Designing a small helical binder for a bacterial universal stress protein

This site on a bacterial universal stress protein posed a mixed chemical problem. Its helices and strands offered hydrophobic side chains to cover, but among them lay arginines, lysines and backbone polar groups, which are costly to bury without a partner.

The target sequence was: MFRHLLVPTDGSELSLAAVERAVAFAKALNARITFFYAQPDFPLPVYGEGALIDPTTPEQFRKAAQEEANTILNSAKEKASEAGVEADTDTVVSDAPADAIIDAAERHGCDLIFIASHGRSGIARLLLGSVTNKVLSHTKLPVLVYR

The starting binder, a 94-residue miniprotein, was: DEDEIEEIFSLLTILYGFMIDLLEQFKETDSKEQKSATLKIMKEIYKVAVKEYPKAVKLPKKSDSDNGEEYKELLEKFYKILPKFKKIIEEDEQ

The two are predicted to dock like this:
């Protein structure tokens, strides 16, 4: 019996639909949810160029990334609250989202990962994104893929 | 009661969607470990479906003419999909 879902989200259109599906799934099984977002790290300059990609400072980037994480996760938590599903949120800074997702599931004691088939890339419904493929390959937890 | 009817059929609509998705995921998964993990999800969804489906079959069939055909079609979908789940679950338990 599943009691605690990890639901990664990146704010993409498919990921937002996956939040609604995950809430319905959790309600049907009387489970709770941890919504999770892996924030990007500040990009470093490429060797040999010497120019910044953007005038944004590391501090400005970090603040904007945290604000985006808050927006994404608060929206997801609100969807759960509207349905009467208990939920909390978590976020980390990581350029390895699949590893971060698996680690978050372990840290929160989740017993199922509910994940969209792809993220922001807009891949066709039948194809899996690189993050989802890595999660499937690297965890022994049950994974439900929303397409 | 119409509210009770709507709640049960709303739940069945949700369950059917996940059962379709899980059948597809089970077929497409090559890893023995992930097939086994997918089957754990299928077993839990199946438990809920076999509990709720008979309740829906016993409900009055004349609740609302606009919804009556949708409910009938949903019950027919469940009649077809439940044996498929049962077969897959039983084959794995060998």

All structures and binding effects here were inferred by computation, not observed. Every mutation was in the binder, whose first two helices faced the target. Each variant was compared with the parent sequence, the best design up to then.

The first variant changed phenylalanine 18 to serine, glutamate 33 to aspartate and alanine 37 to tyrosine. On this prediction, binding would be weaker. In the first helix, Phe18 had lain against target Arg21, Phe25, Phe114 and Leu144, a patch that serine hardly reached. That loss probably outweighed the hydrogen bond from Tyr37 to the backbone of target Lys140. Asp33 made no lasting contact.

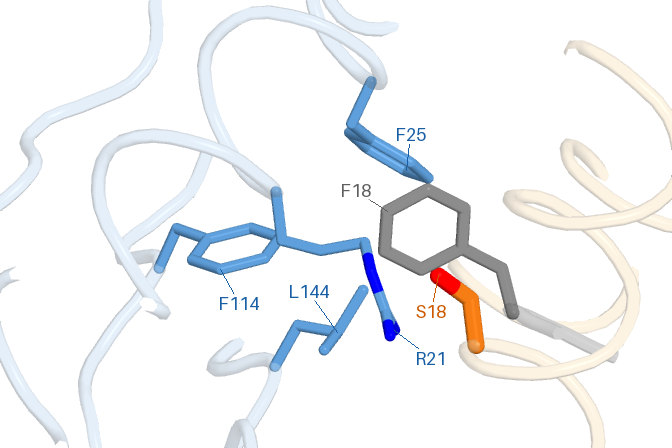
Phenylalanine 18 to serine near target Arg21, Phe25, Phe114 and Leu144, with the old side chain gray, the new one orange and target residues blue. Throughout, dashed lines are the polar contacts of just the one model drawn; a bond that most other predictions lack is treated as absent in the text.

Changing glutamine 34 and isoleucine 45 to tyrosine, both in the second helix, left a much weaker predicted binder, with no reliable placement on the target. Gln34 had hydrogen-bonded to the backbone of target Thr139, and Ile45 had touched target Phe25. Either ring may have been too bulky.

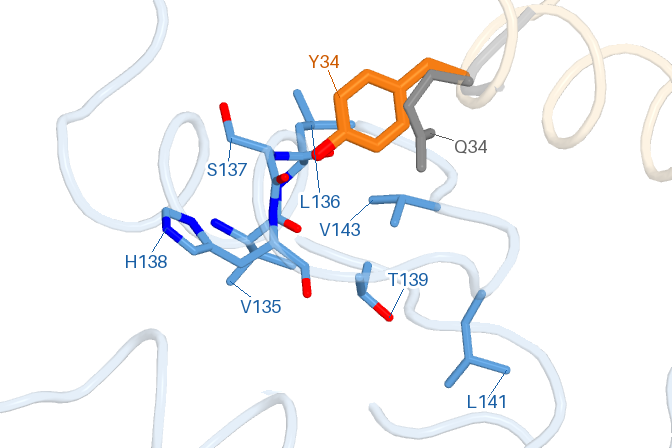
Glutamine 34 to tyrosine, overlaid on the parent's pose, near target Leu136, Thr139 and Val143.

Together, leucine 11 to isoleucine, phenylalanine 18 to isoleucine and glutamate 28 to aspartate hindered predicted binding. Ile11 lost target Ala28, Ile18 lost target Phe114, and the shorter Asp28 gave up the salt bridge to target Arg147. Each kept its chemical class but apparently lacked the reach.

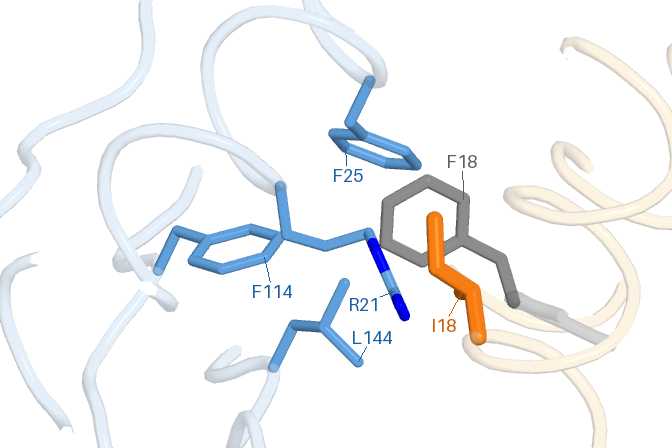
Phenylalanine 18 to isoleucine near target Arg21, Phe25, Phe114 and Leu144.

With isoleucine 14 to lysine, glutamate 28 to glycine and isoleucine 41 to threonine, the complex was expected to be far less stable, and no convincing arrangement emerged. Ile14 had covered target Ala24, while Ile41 had nestled among target Phe2, Phe25, Leu112, Pro142 and Leu144. Making both polar while removing the salt-bridging glutamate offered several possible causes.

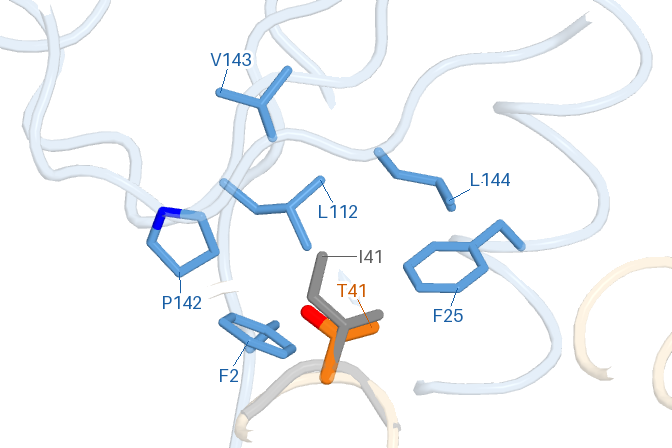
Isoleucine 41 to threonine, overlaid on the parent's pose, near target Phe2, Leu112, Pro142 and Leu144.

Leucine 22 to methionine with glutamine 25 to lysine was predicted to make binding much weaker, again without a trustworthy bound structure. Leu22 had touched target Leu144, and Gln25 had hydrogen-bonded to the backbone of target Val143 and Val145. An amide both donates and accepts hydrogen bonds, whereas lysine only donates, which may explain the loss.

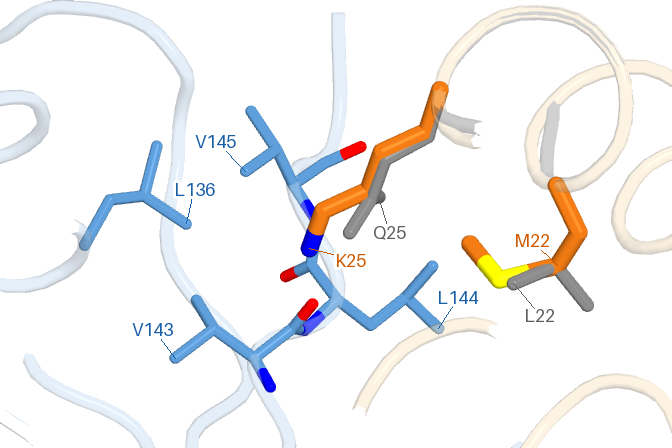
Glutamine 25 to lysine and leucine 22 to methionine, overlaid on the parent's pose, near target Val143, Leu144 and Val145.

Alanine 37 to tyrosine, lysine 40 to alanine and glutamate 44 to tryptophan gave a weaker binder in the model. Tyr37 again bonded to the target backbone, and Ala40 lost only glancing contacts. Trp44 reached target Phe25 and Leu29 but gave up glutamate's hydrogen bond to the backbone of target Met1. The broader coverage left the decline without a clear explanation.

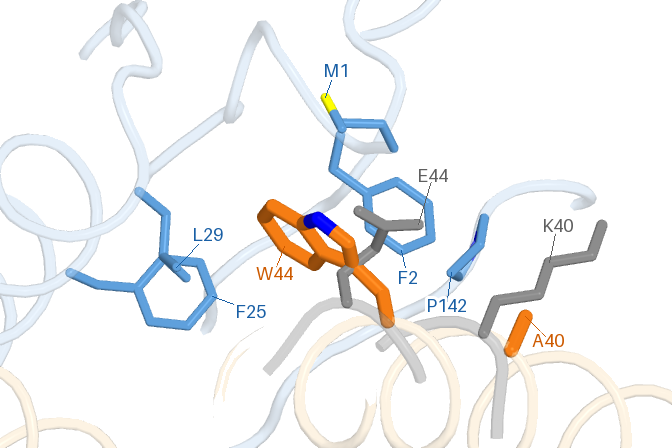
Glutamate 44 to tryptophan and lysine 40 to alanine near target Met1, Phe2, Phe25, Leu29 and Pro142.

Phenylalanine 18 to leucine, paired with leucine 23 to isoleucine, helped predicted binding, and both entered the parent sequence. Leu18 let go of target Arg21 but, unlike serine or isoleucine, retained target Phe114 alongside Phe25 and Leu144, suggesting a good fit. Position 23 stayed off the interface, though an indirect effect was possible. Elsewhere, binder Val48 met target Ala28, and binder Glu44 lost its backbone hydrogen bond.

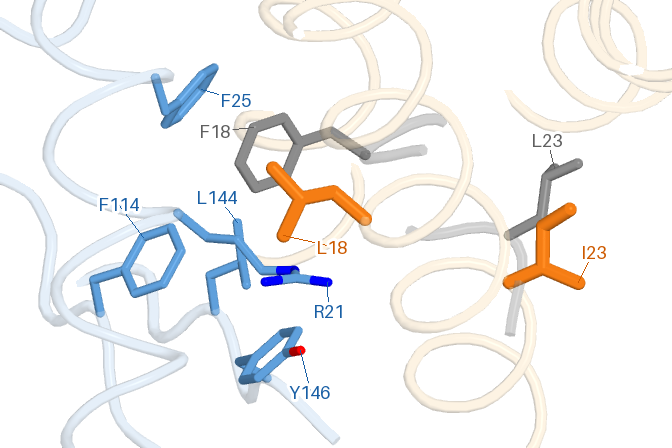
Phenylalanine 18 to leucine and leucine 23 to isoleucine near target Phe25, Phe114 and Leu144.

Once the binder acquired aspartate 21 to leucine and phenylalanine 85 to leucine, the modelled complex was far less stable. In the parent sequence, Asp21 had hydrogen-bonded to the backbone of target Arg147. Leucine could not, and lay against target Leu144 and Tyr146 instead, while binder Leu18 lost target Phe114. Position 85, in the third helix, was away from the target but might have affected the fold.

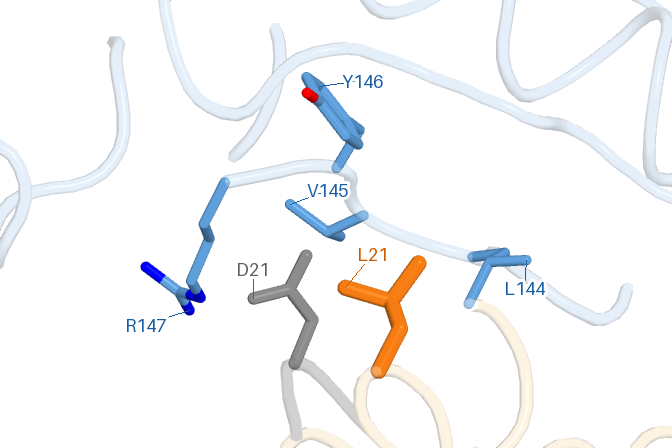
Aspartate 21 to leucine near target Leu144, Tyr146 and Arg147.

Serine 10 to tyrosine with isoleucine 41 to leucine would, by this prediction, make binding much weaker. Tyr10 only brushed target Glu20 and Ala24. Leu41 lost target Pro142 and Val143, and binder Leu22 slipped off target Leu144. Moving the side chain's branch point at 41 may have disturbed the fit.

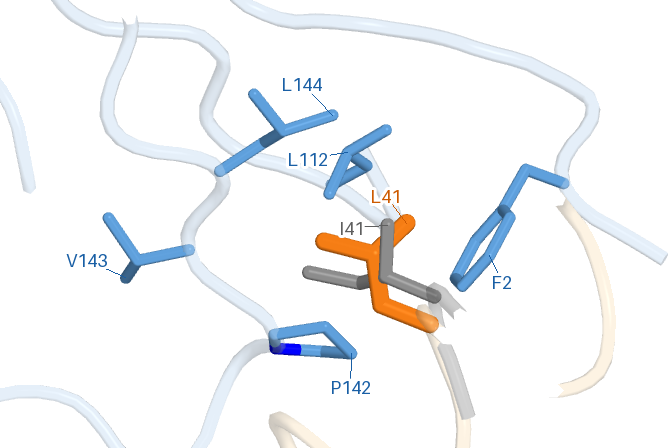
Isoleucine 41 to leucine near target Phe2, Leu112, Pro142, Val143 and Leu144.

Isoleucine 14 to valine, alanine 37 to arginine and glutamate 44 to valine made a stronger predicted binder, and all were carried forward. Val14 preserved the contacts with target Arg21 and Ala24. Where alanine had touched only target Pro142, Arg37 also hydrogen-bonded to the backbone of target Thr139 and Lys140. Val44 added target Leu29 to Met1 and Phe2. Either gain could have contributed.

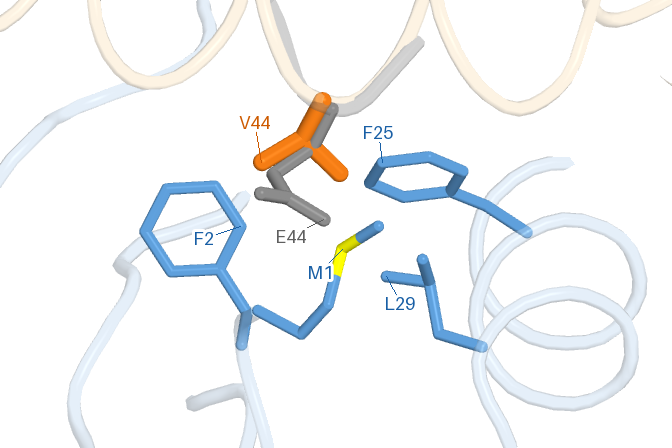
Glutamate 44 to valine near target Met1, Phe2, Phe25 and Leu29.

Arginine 37 to isoleucine, lysine 40 to arginine and valine 44 to alanine greatly hindered computed binding. Ile37 could not form the backbone hydrogen bonds, Ala44 kept only target Phe2, and Arg40 remained as peripheral as lysine. This was consistent with positions 37 and 44 mattering, without separating them.

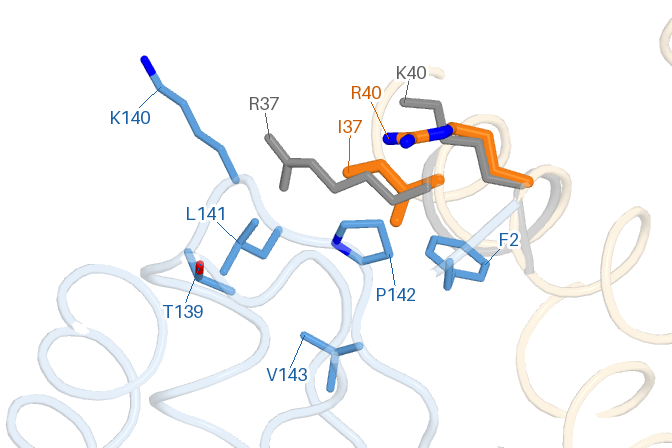
Arginine 37 to isoleucine and lysine 40 to arginine near target Phe2, Thr139, Lys140 and Pro142.

With serine 10 to tyrosine and glycine 17 to glutamate, the complex was expected to be more stable, and both joined the parent sequence. Neither position had engaged the target steadily. Now Tyr10 rested on target Ala24 and Glu17 formed a salt bridge with target Arg21; replacing glycine may also have steadied the helix. Tyr10's presence here suggested that Leu41 had been the earlier liability.

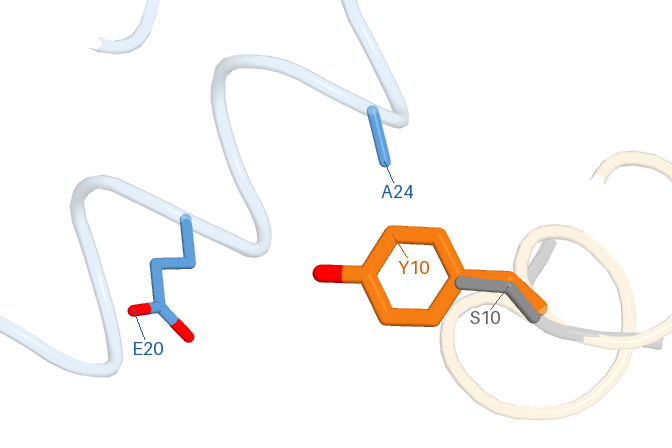
Serine 10 to tyrosine near target Glu20 and Ala24.

Threonine 38 to phenylalanine with isoleucine 41 to leucine was predicted to weaken binding sharply. Phe38 merely grazed target Val143, which Leu41 again lost. Binder Asp21 and Gln25 each lost a hydrogen bond to the target backbone. Suspicion of leucine grew, although it was never tried alone.

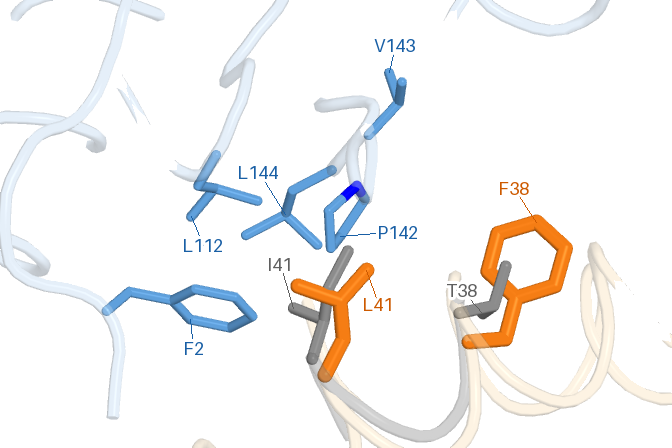
Isoleucine 41 to leucine and threonine 38 to phenylalanine near target Pro142, Val143 and Leu144.

Leucine 11 to phenylalanine and glutamate 28 to asparagine left a far weaker modelled binder. Phe11 spread from target Ala28 onto Ala24, apparently displacing binder Tyr10, while neutral Asn28 lost the salt bridge to target Arg147.

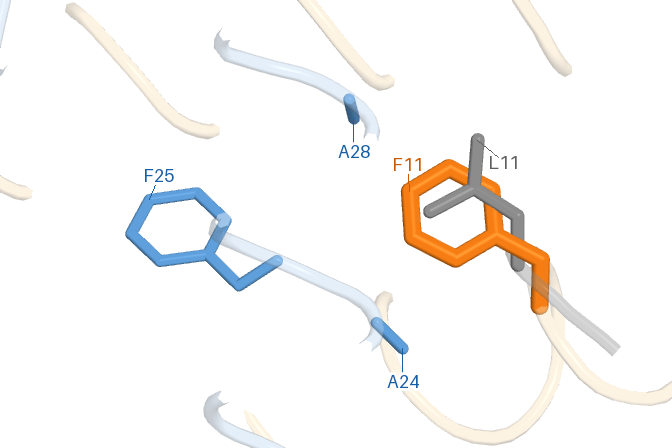
Leucine 11 to phenylalanine near target Ala24, Phe25 and Ala28.

Leucine 15 to methionine with glutamine 34 to phenylalanine hindered predicted binding. Position 15 still only skimmed target Phe25. Gln34, by then hydrogen-bonded to the backbone of target Leu136, gave way to a ring that could only lean on that residue, probably a poor exchange.

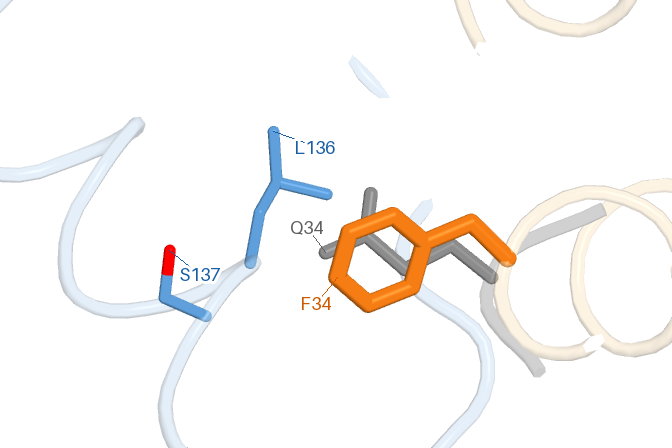
Glutamine 34 to phenylalanine near target Leu136 and Ser137.

With glutamate 52 to tyrosine and aspartate 92 to glutamate, the computed complex was about as stable as before, and neither was kept. Tyr52 scarcely reached target Ala28, and position 92 stayed clear of the interface.

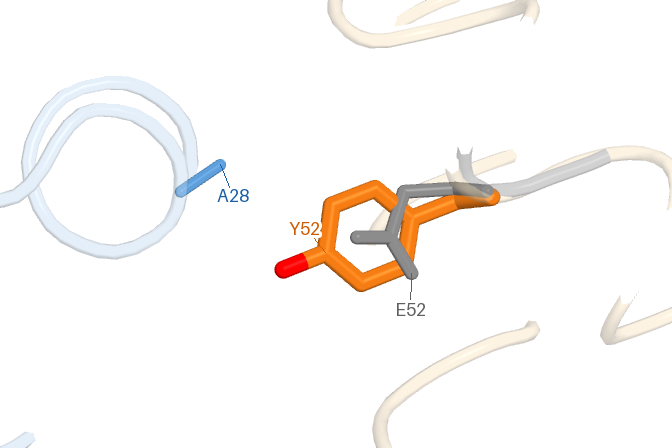
Glutamate 52 to tyrosine near target Ala28.

The best design thus carried Tyr10, Val14, Glu17, Leu18, Ile23, Arg37 and Val44. It had a confidently modelled interface and was predicted to bind far better than the starting design.

Its sequence was: DEDEIEEIFYLLTVLYELMIDLIEQFKETDSKEQKSRTLKIMKVIYKVAVKEYPKAVKLPKKSDSDNGEEYKELLEKFYKILPKFKKIIEEDEQ

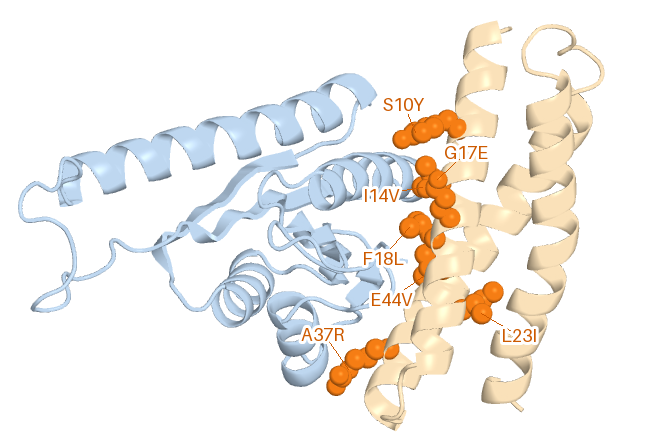
The final complex, with the target pale blue, the binder pale orange and side chains that differ from the start as orange spheres.

Although mutations always came in groups, the predictions favored a consistent pattern. At the center were binder Leu18 and Ile41, covering target Phe2, Phe25, Leu112, Phe114 and Leu144, supported by moderately sized hydrophobic residues at binder positions 11, 14, 22, 44 and 45 and by Tyr10 at the edge. Around them, binder Asp21, Gln25, Gln34 and Arg37 hydrogen-bonded to the target's backbone, while binder Glu17 and Glu28 paired with target Arg21 and Arg147. The predictions argued against hydrophobic replacements for those backbone partners, shortening or neutralizing Glu28, serine or isoleucine at 18, leucine or threonine at 41, and aromatic rings at 11, 34, 37 or 44.